# Mutations of a minibinder against Paraburkholderia ferritin

Target sequence, ferritin from Paraburkholderia (possibly a single domain): MGTYASYKTDLLHIETIVTALERLTSKGDSMACTSLVNEPCYWRRRIETILSHRELSKGERDHADILLKRLSKLLKMP

Starting design, a 70-residue minibinder: SSLERYIEKLVKAVGGKALSLGIPKNASPAQIERVKKIAERVAKKLGKSPPSQSAHPADEKYVEFEIPAN

A model of the two together, with the target as the first chain:
Amino acid sequence: MGTYASYKTDLLHIETIVTALERLTSKGDSMACTSLVNEPCYWRRRIETILSHRELSKGERDHADILLKRLSKLLKMP
Amino acid sequence: SSLERYIEKLVKAVGGKALSLGIPKNASPAQIERVKKIAERVAKKLGKSPPSQSAHPADEKYVEFEIPAN
């Protein structure tokens, strides 16, 4: 069993990080997509782990899907 | 270093919220320790509590440190 904790809190935290990565990338910071630390693949994997929980609500699932799409754009950046 | 500057930018970008730092476990132990030391230095520079390592990382393929919220 996973944690009973709200996935909404985890998704908000991930959203904060994705927003930060998008901001740094838009300013031309190449480390946002190439760094060993907090690489976009790490955040994609965290979202995929959340999506594997069958108790995820529709709203939480929709939020996670949006975040995956935002991260996919970052992964296509240089 | 560019890694230190990057982590500092991330701390500032999250605006006082907690910042999770994920590092692949397949990185060398020296690189993982380097990231830990940099995170400690950045937290101190910006007046934050020292980072802690997550006991239960969300992805077991990663080592996670957290710089706590203000």
């Amino acid at each position: 069993m996973g944690t009973y904790a709200s996935y909404k809190t985890d998704l908000l935290h991930i959203e904060t990080i994705v927003t930060a990565l998008e901001r740094l990338t838009s300013k031309g910071d190449s480390m946002a997509c190439t760094s060993l630390v907090n690489e976009p693949c790490y955040w994609r994997r965290r979202i995929e782990t959340i999506l594997s929980h069958r108790e995820l609500s529709k709203g939480e699932r929709d939020h996670a899907d949006i975040l995956l799409k935002r991260l996919s754009k970052l992964l296509k950046m240089p | 270093s560019s890694l230190e500057r990057y982590i500092e930018k991330l701390v500032k970008a999250v605006g006082g919220k907690a910042l999770s730092l994920g590092i692949p476990k397949n990185a060398s132990p020296a690189q993982i320790e380097r990231v830990k030391k940099i995170a400690e230095r950045v937290a101190k520079k910006l007046g934050k509590s020292p980072p802690s390592q997550s006991a239960h990382p969300a992805d077991e393929k990663y080592v996670e440190f957290e710089i706590p919220a203000n």

The site combines helical surfaces of the target with the loops beside them. In the starting design, the binder's first helix lies against target Thr16, Ala20, Leu24 and the segment around Met31. Its first strand runs past target Leu36 and Val37 and pairs with the backbone of Asn38. A later loop and the second strand meet target Glu39, Tyr42, Arg45 and Arg46.

All structures and binding effects described here are computed predictions, not measurements. Mutations are always in the binder, and each variant is made from and compared with the working design, the best one up to that point.

## K17Q/V35N/A58E

With K17Q/V35N/A58E on the binder, predicted binding is level with the starting design. Asn35 in the second helix rests against target Val37 as valine does, and loop residue Glu58 keeps the contact with target Arg46 without forming a salt bridge. Position 17, also in a loop, stays at the margin, while binder Tyr6 loses contact with target Ser35. The starting design remains the working design.

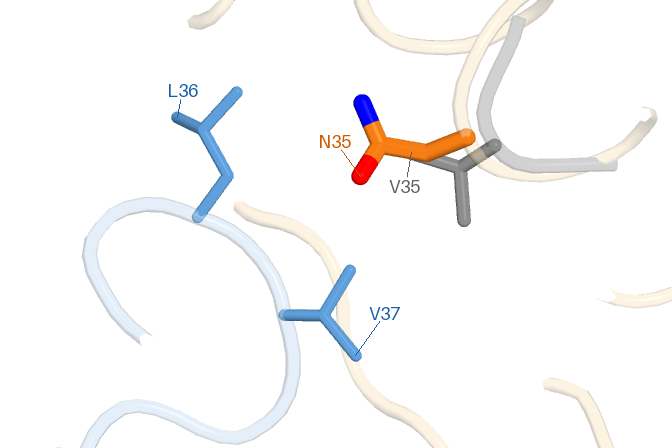
V35N beside target Leu36 and Val37, with the old side chain in gray, the new one in orange and target residues in blue. The close-ups each come from a single predicted structure, whose polar contacts are dashed; only those that persist from model to model count as bonds in the text.

## K61Y

K61Y is predicted to be a neutral change. Binder Lys61, in a loop, sits near the like charge of target Arg45, whereas tyrosine lies against that arginine. Binder Ala27 also reaches target Leu36. The lack of benefit suggests that the original repulsion costs little, and the mutation is not kept.

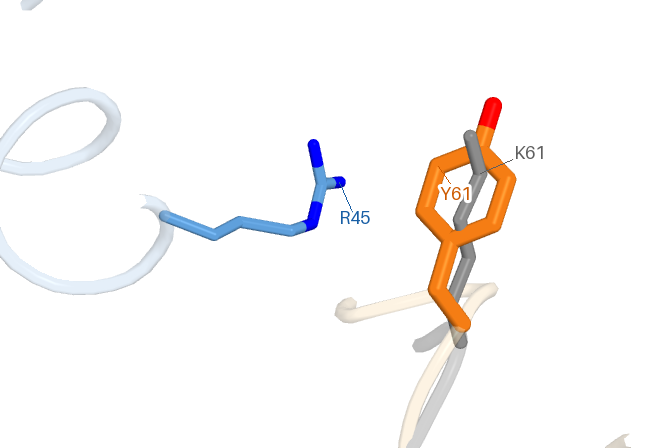
K61Y beside target Arg45.

## Y6I/L19M/Q31M

Y6I/L19M/Q31M has a neutral influence on modelled binding. In the first helix, Tyr6 contacts target Leu24, Met31, Ala32 and Ser35, of which isoleucine retains only Ala32. Met19 in the first strand settles against target Ile17, binder Arg5 gains a salt bridge to target Asp29, and position 31 in the second helix still only grazes target Leu36. Gains may offset losses, and the working design is unchanged.

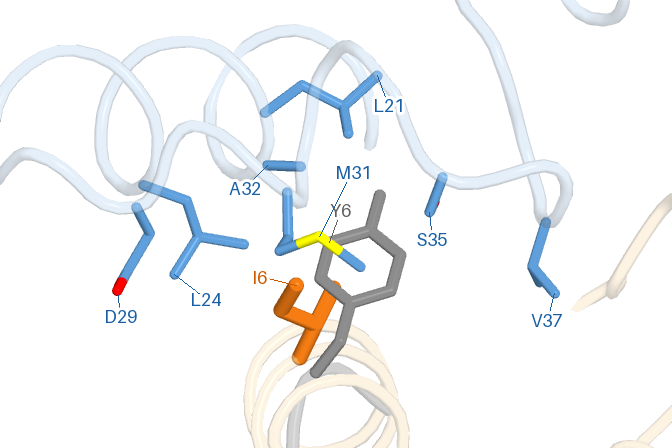
Y6I among target Leu21, Leu24, Asp29, Met31, Ala32, Ser35 and Val37.

## G22A

The G22A mutant is expected to bind the target more avidly than the working design. Alanine preserves the backbone hydrogen bonds from this first-strand position to target Asn38 and adds a methyl group against target Tyr42. Binder Asp59 also meets that ring, while binder Leu3 leaves target Val37. The methyl probably fills a small gap, and replacing flexible glycine may steady the strand. G22A is carried forward.

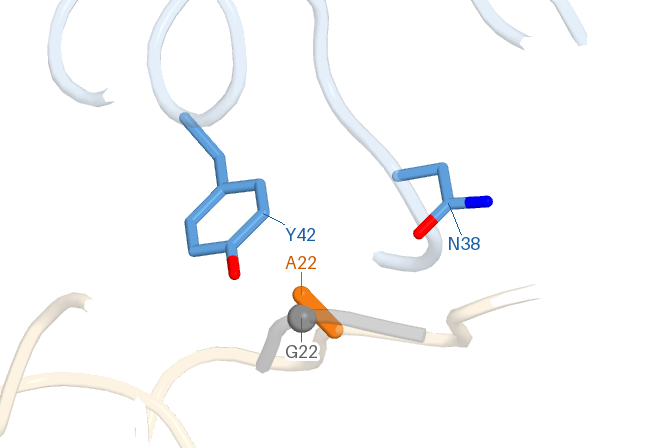
G22A beside target Asn38 and Tyr42.

## L10D/A22Y/D59N

In predicted binding, the L10D/A22Y/D59N variant falls far below the working design. It cannot be placed reliably on the target, so its contacts are unknown. Asp10 puts a charge where the first helix meets hydrophobic target Leu24, Tyr22 puts a large ring where a methyl meets target Tyr42, and Asn59 removes the loop charge that pairs with target Arg45. Any of these could contribute, and none is kept.

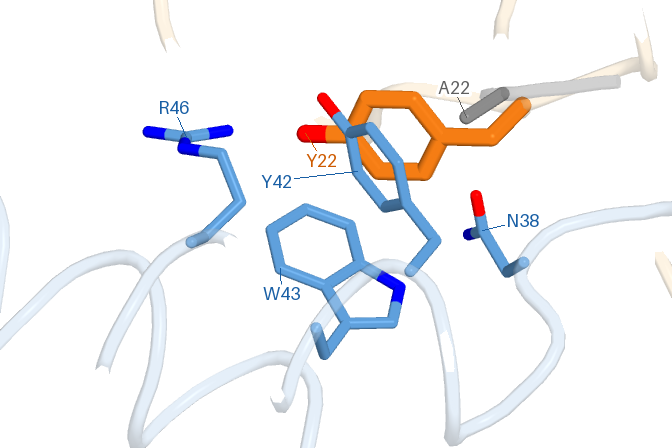
A22Y laid onto the working design's pose, with target Asn38, Tyr42, Trp43 and Arg46.

## Y6K

As far as predicted binding goes, Y6K is detrimental. Lysine still contacts target Met31, Ala32 and Ser35, and adds hydrogen bonds to Ser35 and to the backbone of Ala32 and Val37, but it loses target Leu24. Binder Leu3 shifts from target Met31 to Val37. The polar contacts apparently do not make up for the ring's hydrophobic coverage, and binder Tyr6 stays.

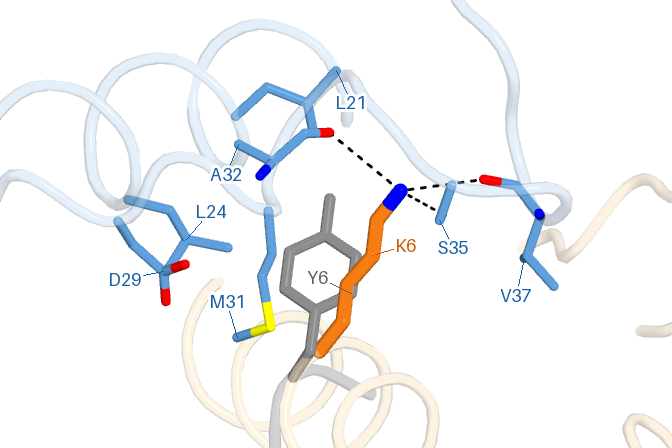
Y6K among target Leu21, Leu24, Asp29, Met31, Ala32, Ser35 and Val37.

## Y6L

With Y6L on the binder, computed binding is down relative to the working design. Leucine holds only target Met31, giving up Leu24, Ala32 and Ser35, and binder Leu3 again moves from target Met31 to Val37. Hydrophobicity alone seems insufficient without the reach of tyrosine. The earlier Y6I variant may have been compensated by its other mutations. Y6L is set aside.

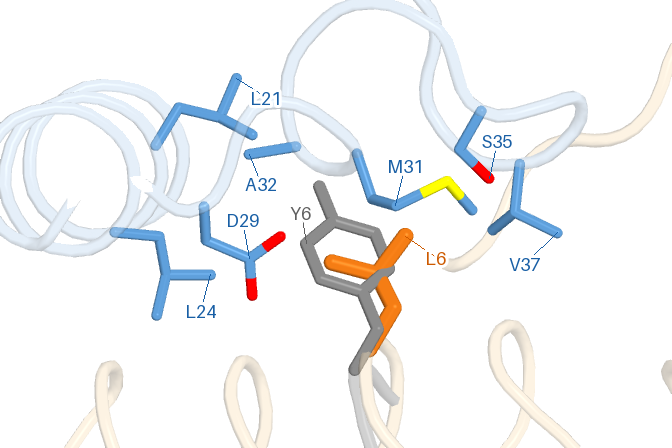
Y6L among target Leu21, Leu24, Asp29, Met31, Ala32, Ser35 and Val37.

## P24K

P24K is predicted to give a better binder. In the first strand, proline's contact with target Leu36 gives way to a salt bridge between lysine and target Glu39. The first helix also changes partners: binder Leu3 and Tyr6 both trade target Met31 for Cys33, with the leucine gaining target Leu36 and the tyrosine losing target Ala32. The gain could come from the charge pair or from relieving proline's constraint on the strand. P24K joins G22A in the working design.

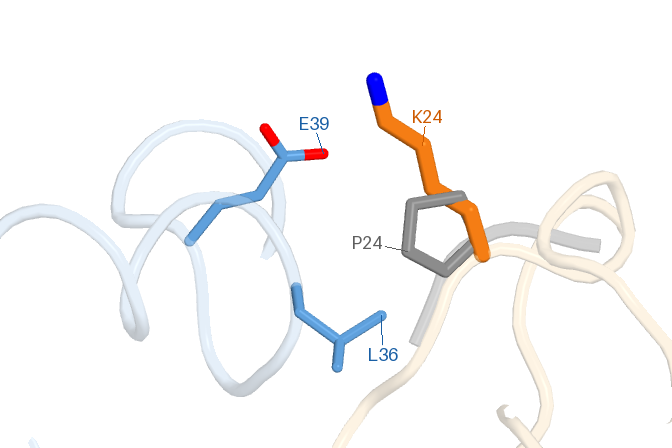
P24K beside target Leu36 and Glu39.

## A22D/I23L/Y62V

A22D/I23L/Y62V, within the binder's strands, strongly disfavors modelled binding. Asp22 keeps the backbone bonds to target Asn38 and adds a hydrogen bond to target Tyr42, while Leu23 remains marginal near target Leu36. Val62 loses the hydrogen bond and packing that tyrosine makes with target Glu39, and scarcely reaches target Tyr42.

Binder Lys24 also leaves target Glu39, pairing instead with the backbone of target Leu36. Confining a carboxylate and stripping the second strand of its ring are both plausible costs, but they cannot be separated here. The variant is dropped.

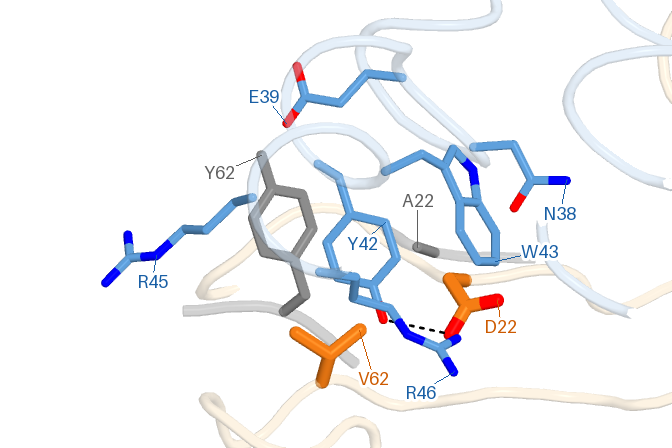
A22D and Y62V with target Asn38, Glu39, Tyr42, Trp43, Arg45 and Arg46.

## L19I/L21Y/K24F

The L19I/L21Y/K24F mutant is expected to bind far less avidly than the working design. Along the first strand, Ile19 gains firmer contact with target Ile17, Tyr21 meets target Val37 as leucine does, and Phe24 forfeits the salt bridge to target Glu39 while only brushing Leu36. Binder Tyr62 also stops packing against target Glu39. The added rings may fit poorly, although the contacts do not explain so large a loss. None of the mutations is kept.

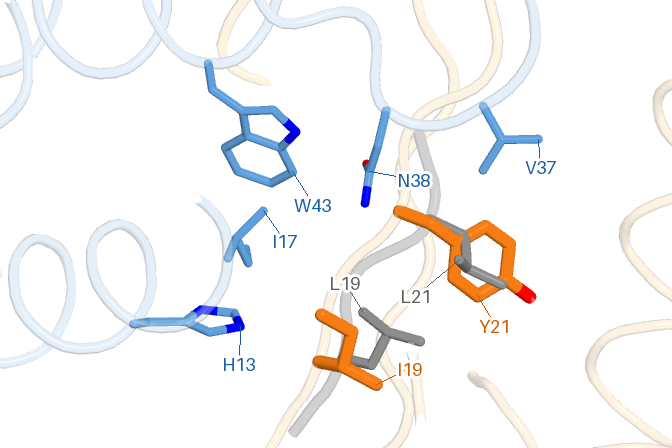
L21Y and L19I with target His13, Ile17, Val37, Asn38 and Trp43.

## I23V

The I23V variant underperforms the working design in predicted binding. Either side chain at this first-strand position makes only glancing contact with target Leu36 and Val37. Elsewhere, binder Ala13 loses a backbone hydrogen bond to target Arg23, while binder Lys24 and Val35 gain packing against target Glu39 and Leu36, respectively. The local contacts offer no clear cause, and isoleucine is retained.

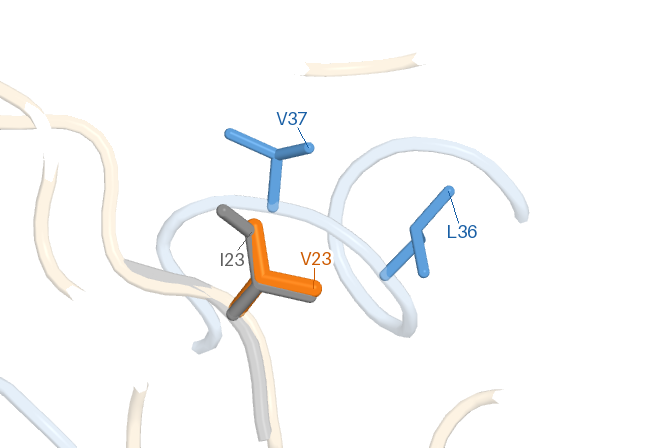
I23V beside target Leu36 and Val37.

## L3F/A22V/A27M

For computed binding to the target, L3F/A22V/A27M is neutral. Val22 keeps the backbone hydrogen bonds and extends its packing from target Tyr42 to Asn38 and Trp43. Phe3 in the first helix adds target Val37 to Cys33 and Leu36, and loop residue Met27 stays peripheral. Among the losses is a salt bridge from binder Glu64 to target Arg46. Valine appears tolerable at position 22 in this combination, but the working design stands.

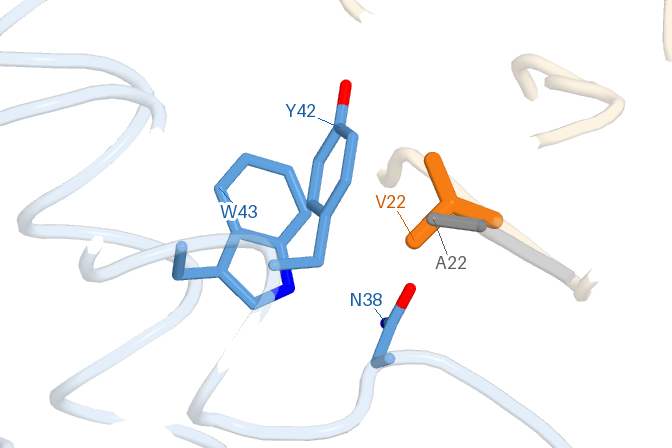
A22V beside target Asn38, Tyr42 and Trp43.

## A13F

With A13F on the binder, predicted binding is sharply down. In the working design, Ala13 of the first helix sits against target Ala20, and its backbone hydrogen-bonds to target Arg23. The variant yields no dependable bound arrangement. Facing alanines let helices approach closely, so a phenyl ring probably has no room. Alanine stays.

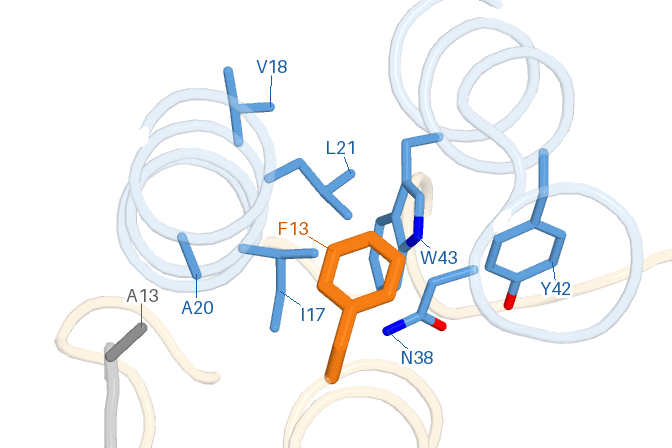
A13F laid onto the working design's pose, with target Ile17, Val18, Ala20, Leu21, Asn38, Tyr42 and Trp43.

## K24S

K24S is probably a neutral change, according to the prediction. Serine gives up the salt bridge and only skims target Leu36 and Glu39, while binder Val35 gains contact with target Leu36. The charge pair thus seems dispensable, which suggests that P24K helps mainly by removing proline. The working design keeps Lys24.

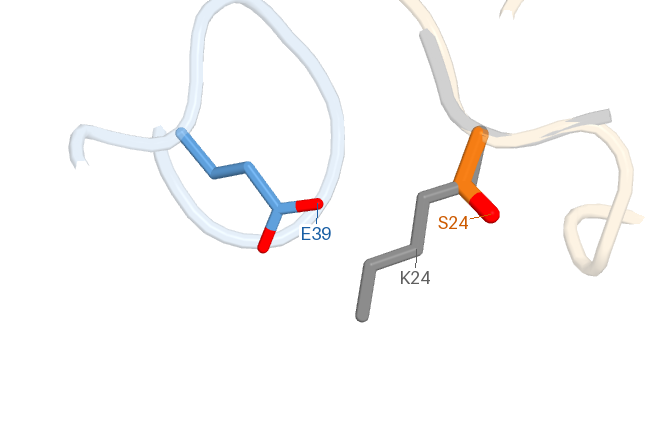
K24S beside target Glu39.

## A22H

A22H, within the binder's first strand, strongly disfavors predicted binding. Histidine keeps the backbone bonds to target Asn38, hydrogen-bonds to Tyr42 and reaches Trp43. However, binder Ser20 loses target Trp43, binder Glu64 loses its hydrogen bond to target Tyr42, and binder Leu3 loses target Leu36. The ring seems to gain contacts at the expense of other residues. A small nonpolar space would account for this and fit the other variants at position 22. Alanine is retained.

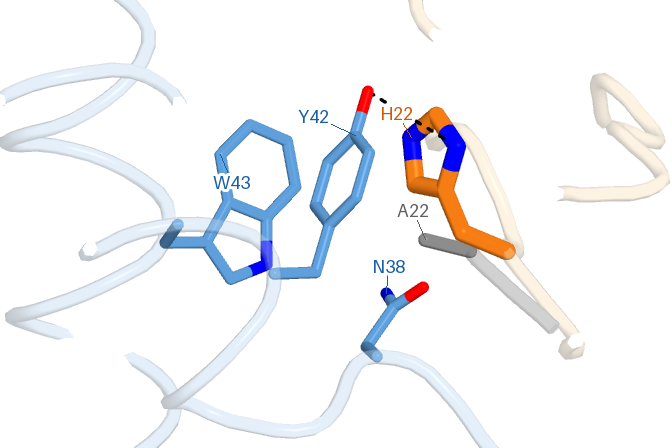
A22H beside target Asn38, Tyr42 and Trp43.

## Y6A

The Y6A mutant is expected to bind less avidly than the working design. Binder Tyr6 now spans target Leu24, Ser30, Cys33 and Thr34, whereas alanine hardly reaches even target Ala32. Binder Leu3 also loses target Cys33. As with lysine and leucine, the likely cost is the missing broad aromatic surface, and tyrosine stays.

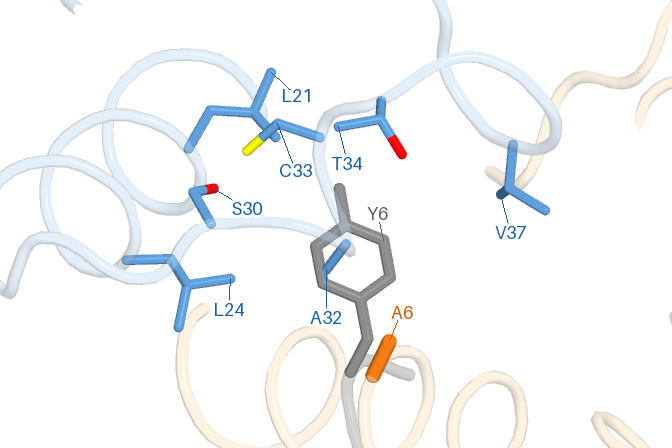
Y6A among target Leu21, Leu24, Ser30, Ala32, Cys33, Thr34 and Val37.

## A18Q/K36R/Q53V

The A18Q/K36R/Q53V variant outperforms the working design in modelled binding. In the loop after the first helix, Gln18 lies against target His13, which alanine only grazes. Binder Tyr6 also gains a hydrogen bond to the backbone of target Val37. Binder positions 36, in the second helix, and 53, in a loop, have no persistent target contact before or after. Gln18 is the most visible change at the interface, but no mutation is isolated, so the gain belongs to the set. All three are carried forward.

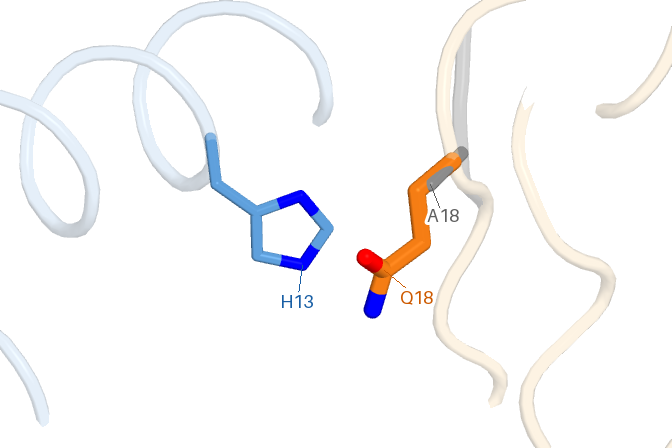
A18Q beside target His13.

## V11A/A30E/A55S

As far as predicted binding goes, V11A/A30E/A55S is neutral. These positions, in the first helix, second helix and a loop, make no lasting contact with the target in either form. Elsewhere, binder Leu10 and Gln31 gain contact with target Ala20 and Leu36, respectively, and binder His56 hydrogen-bonds to target Arg46, without evident benefit. The set is not adopted.

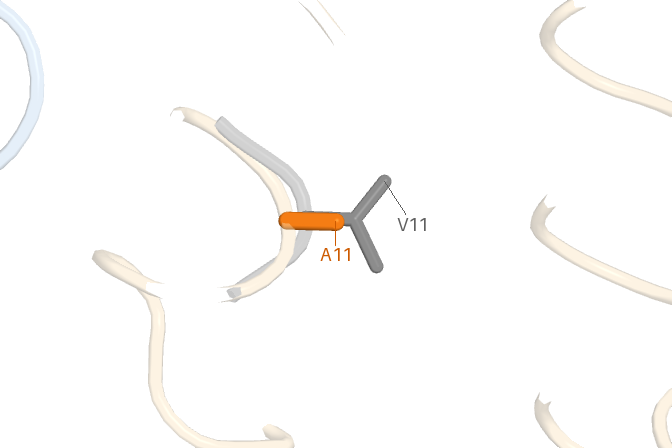
V11A, with no target residue near enough to be drawn.

## A30E

With A30E alone on the binder, computed binding is flat relative to the working design. Neither alanine nor glutamate engages the target steadily from this second-helix position, so the added charge probably faces solvent. The mutation is not kept.

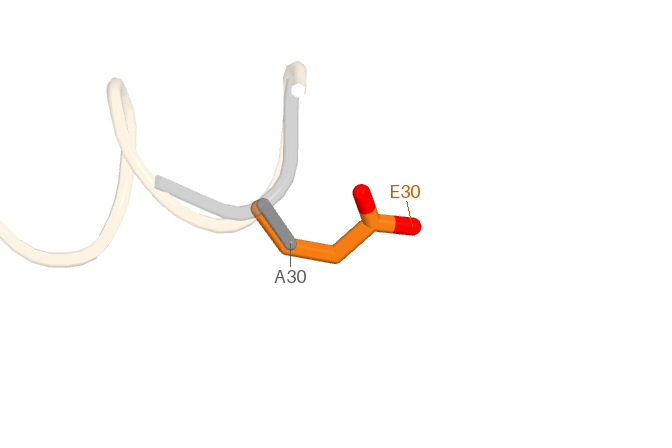
A30E, with no target residue near enough to be drawn.

## The final design: A18Q/G22A/P24K/K36R/Q53V

The best design overall carries A18Q/G22A/P24K/K36R/Q53V. Its predicted binding is far better than that of the starting design, and its interface is modelled with confidence.

Final sequence: SSLERYIEKLVKAVGGKQLSLAIKKNASPAQIERVRKIAERVAKKLGKSPPSVSAHPADEKYVEFEIPAN

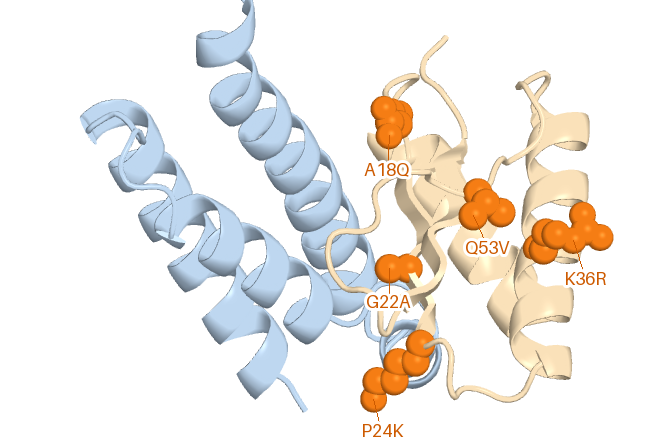
The whole final complex, with the target in pale blue, the binder in pale orange and side chains that differ from the start as orange spheres.

## What the predictions favor against this target

The predictions favor a binder strand that pairs with the backbone of target Asn38 and presents a small nonpolar side chain to target Tyr42. Alanine serves at binder position 22, and valine is tolerated in combination. Alongside it, binder Leu21 and Ile23 cover target Val37 and Leu36, and even shortening the isoleucine to valine is unfavorable. Position 24 does better with lysine than proline, and serine does about as well as lysine. Binder Ser20 and Gln18 engage target His13, with the glutamine supported only together with Arg36 and Val53.

On the first helix, the predictions favor a broad tyrosine at position 6, which joins binder Lys9 and Leu10 around target Leu24, and a small alanine at position 13 opposite target Ala20. At the other side of the site, binder Asp59 and Glu64 pair with target Arg45 and Arg46, and binder Tyr62 meets target Glu39 and Tyr42, although none of these three binder residues is tested alone.

The clearest things to avoid are bulky rings at binder positions 13 and 22, followed by replacing Tyr6 on its own. Aspartate at 10 or 22, aromatic residues at 21 and 24, and the loss of Asp59 or Tyr62 are suspect, but appear only in combined variants. Added contacts alone are a poor guide, since several variants gain hydrogen bonds or packing with no improvement in predicted binding.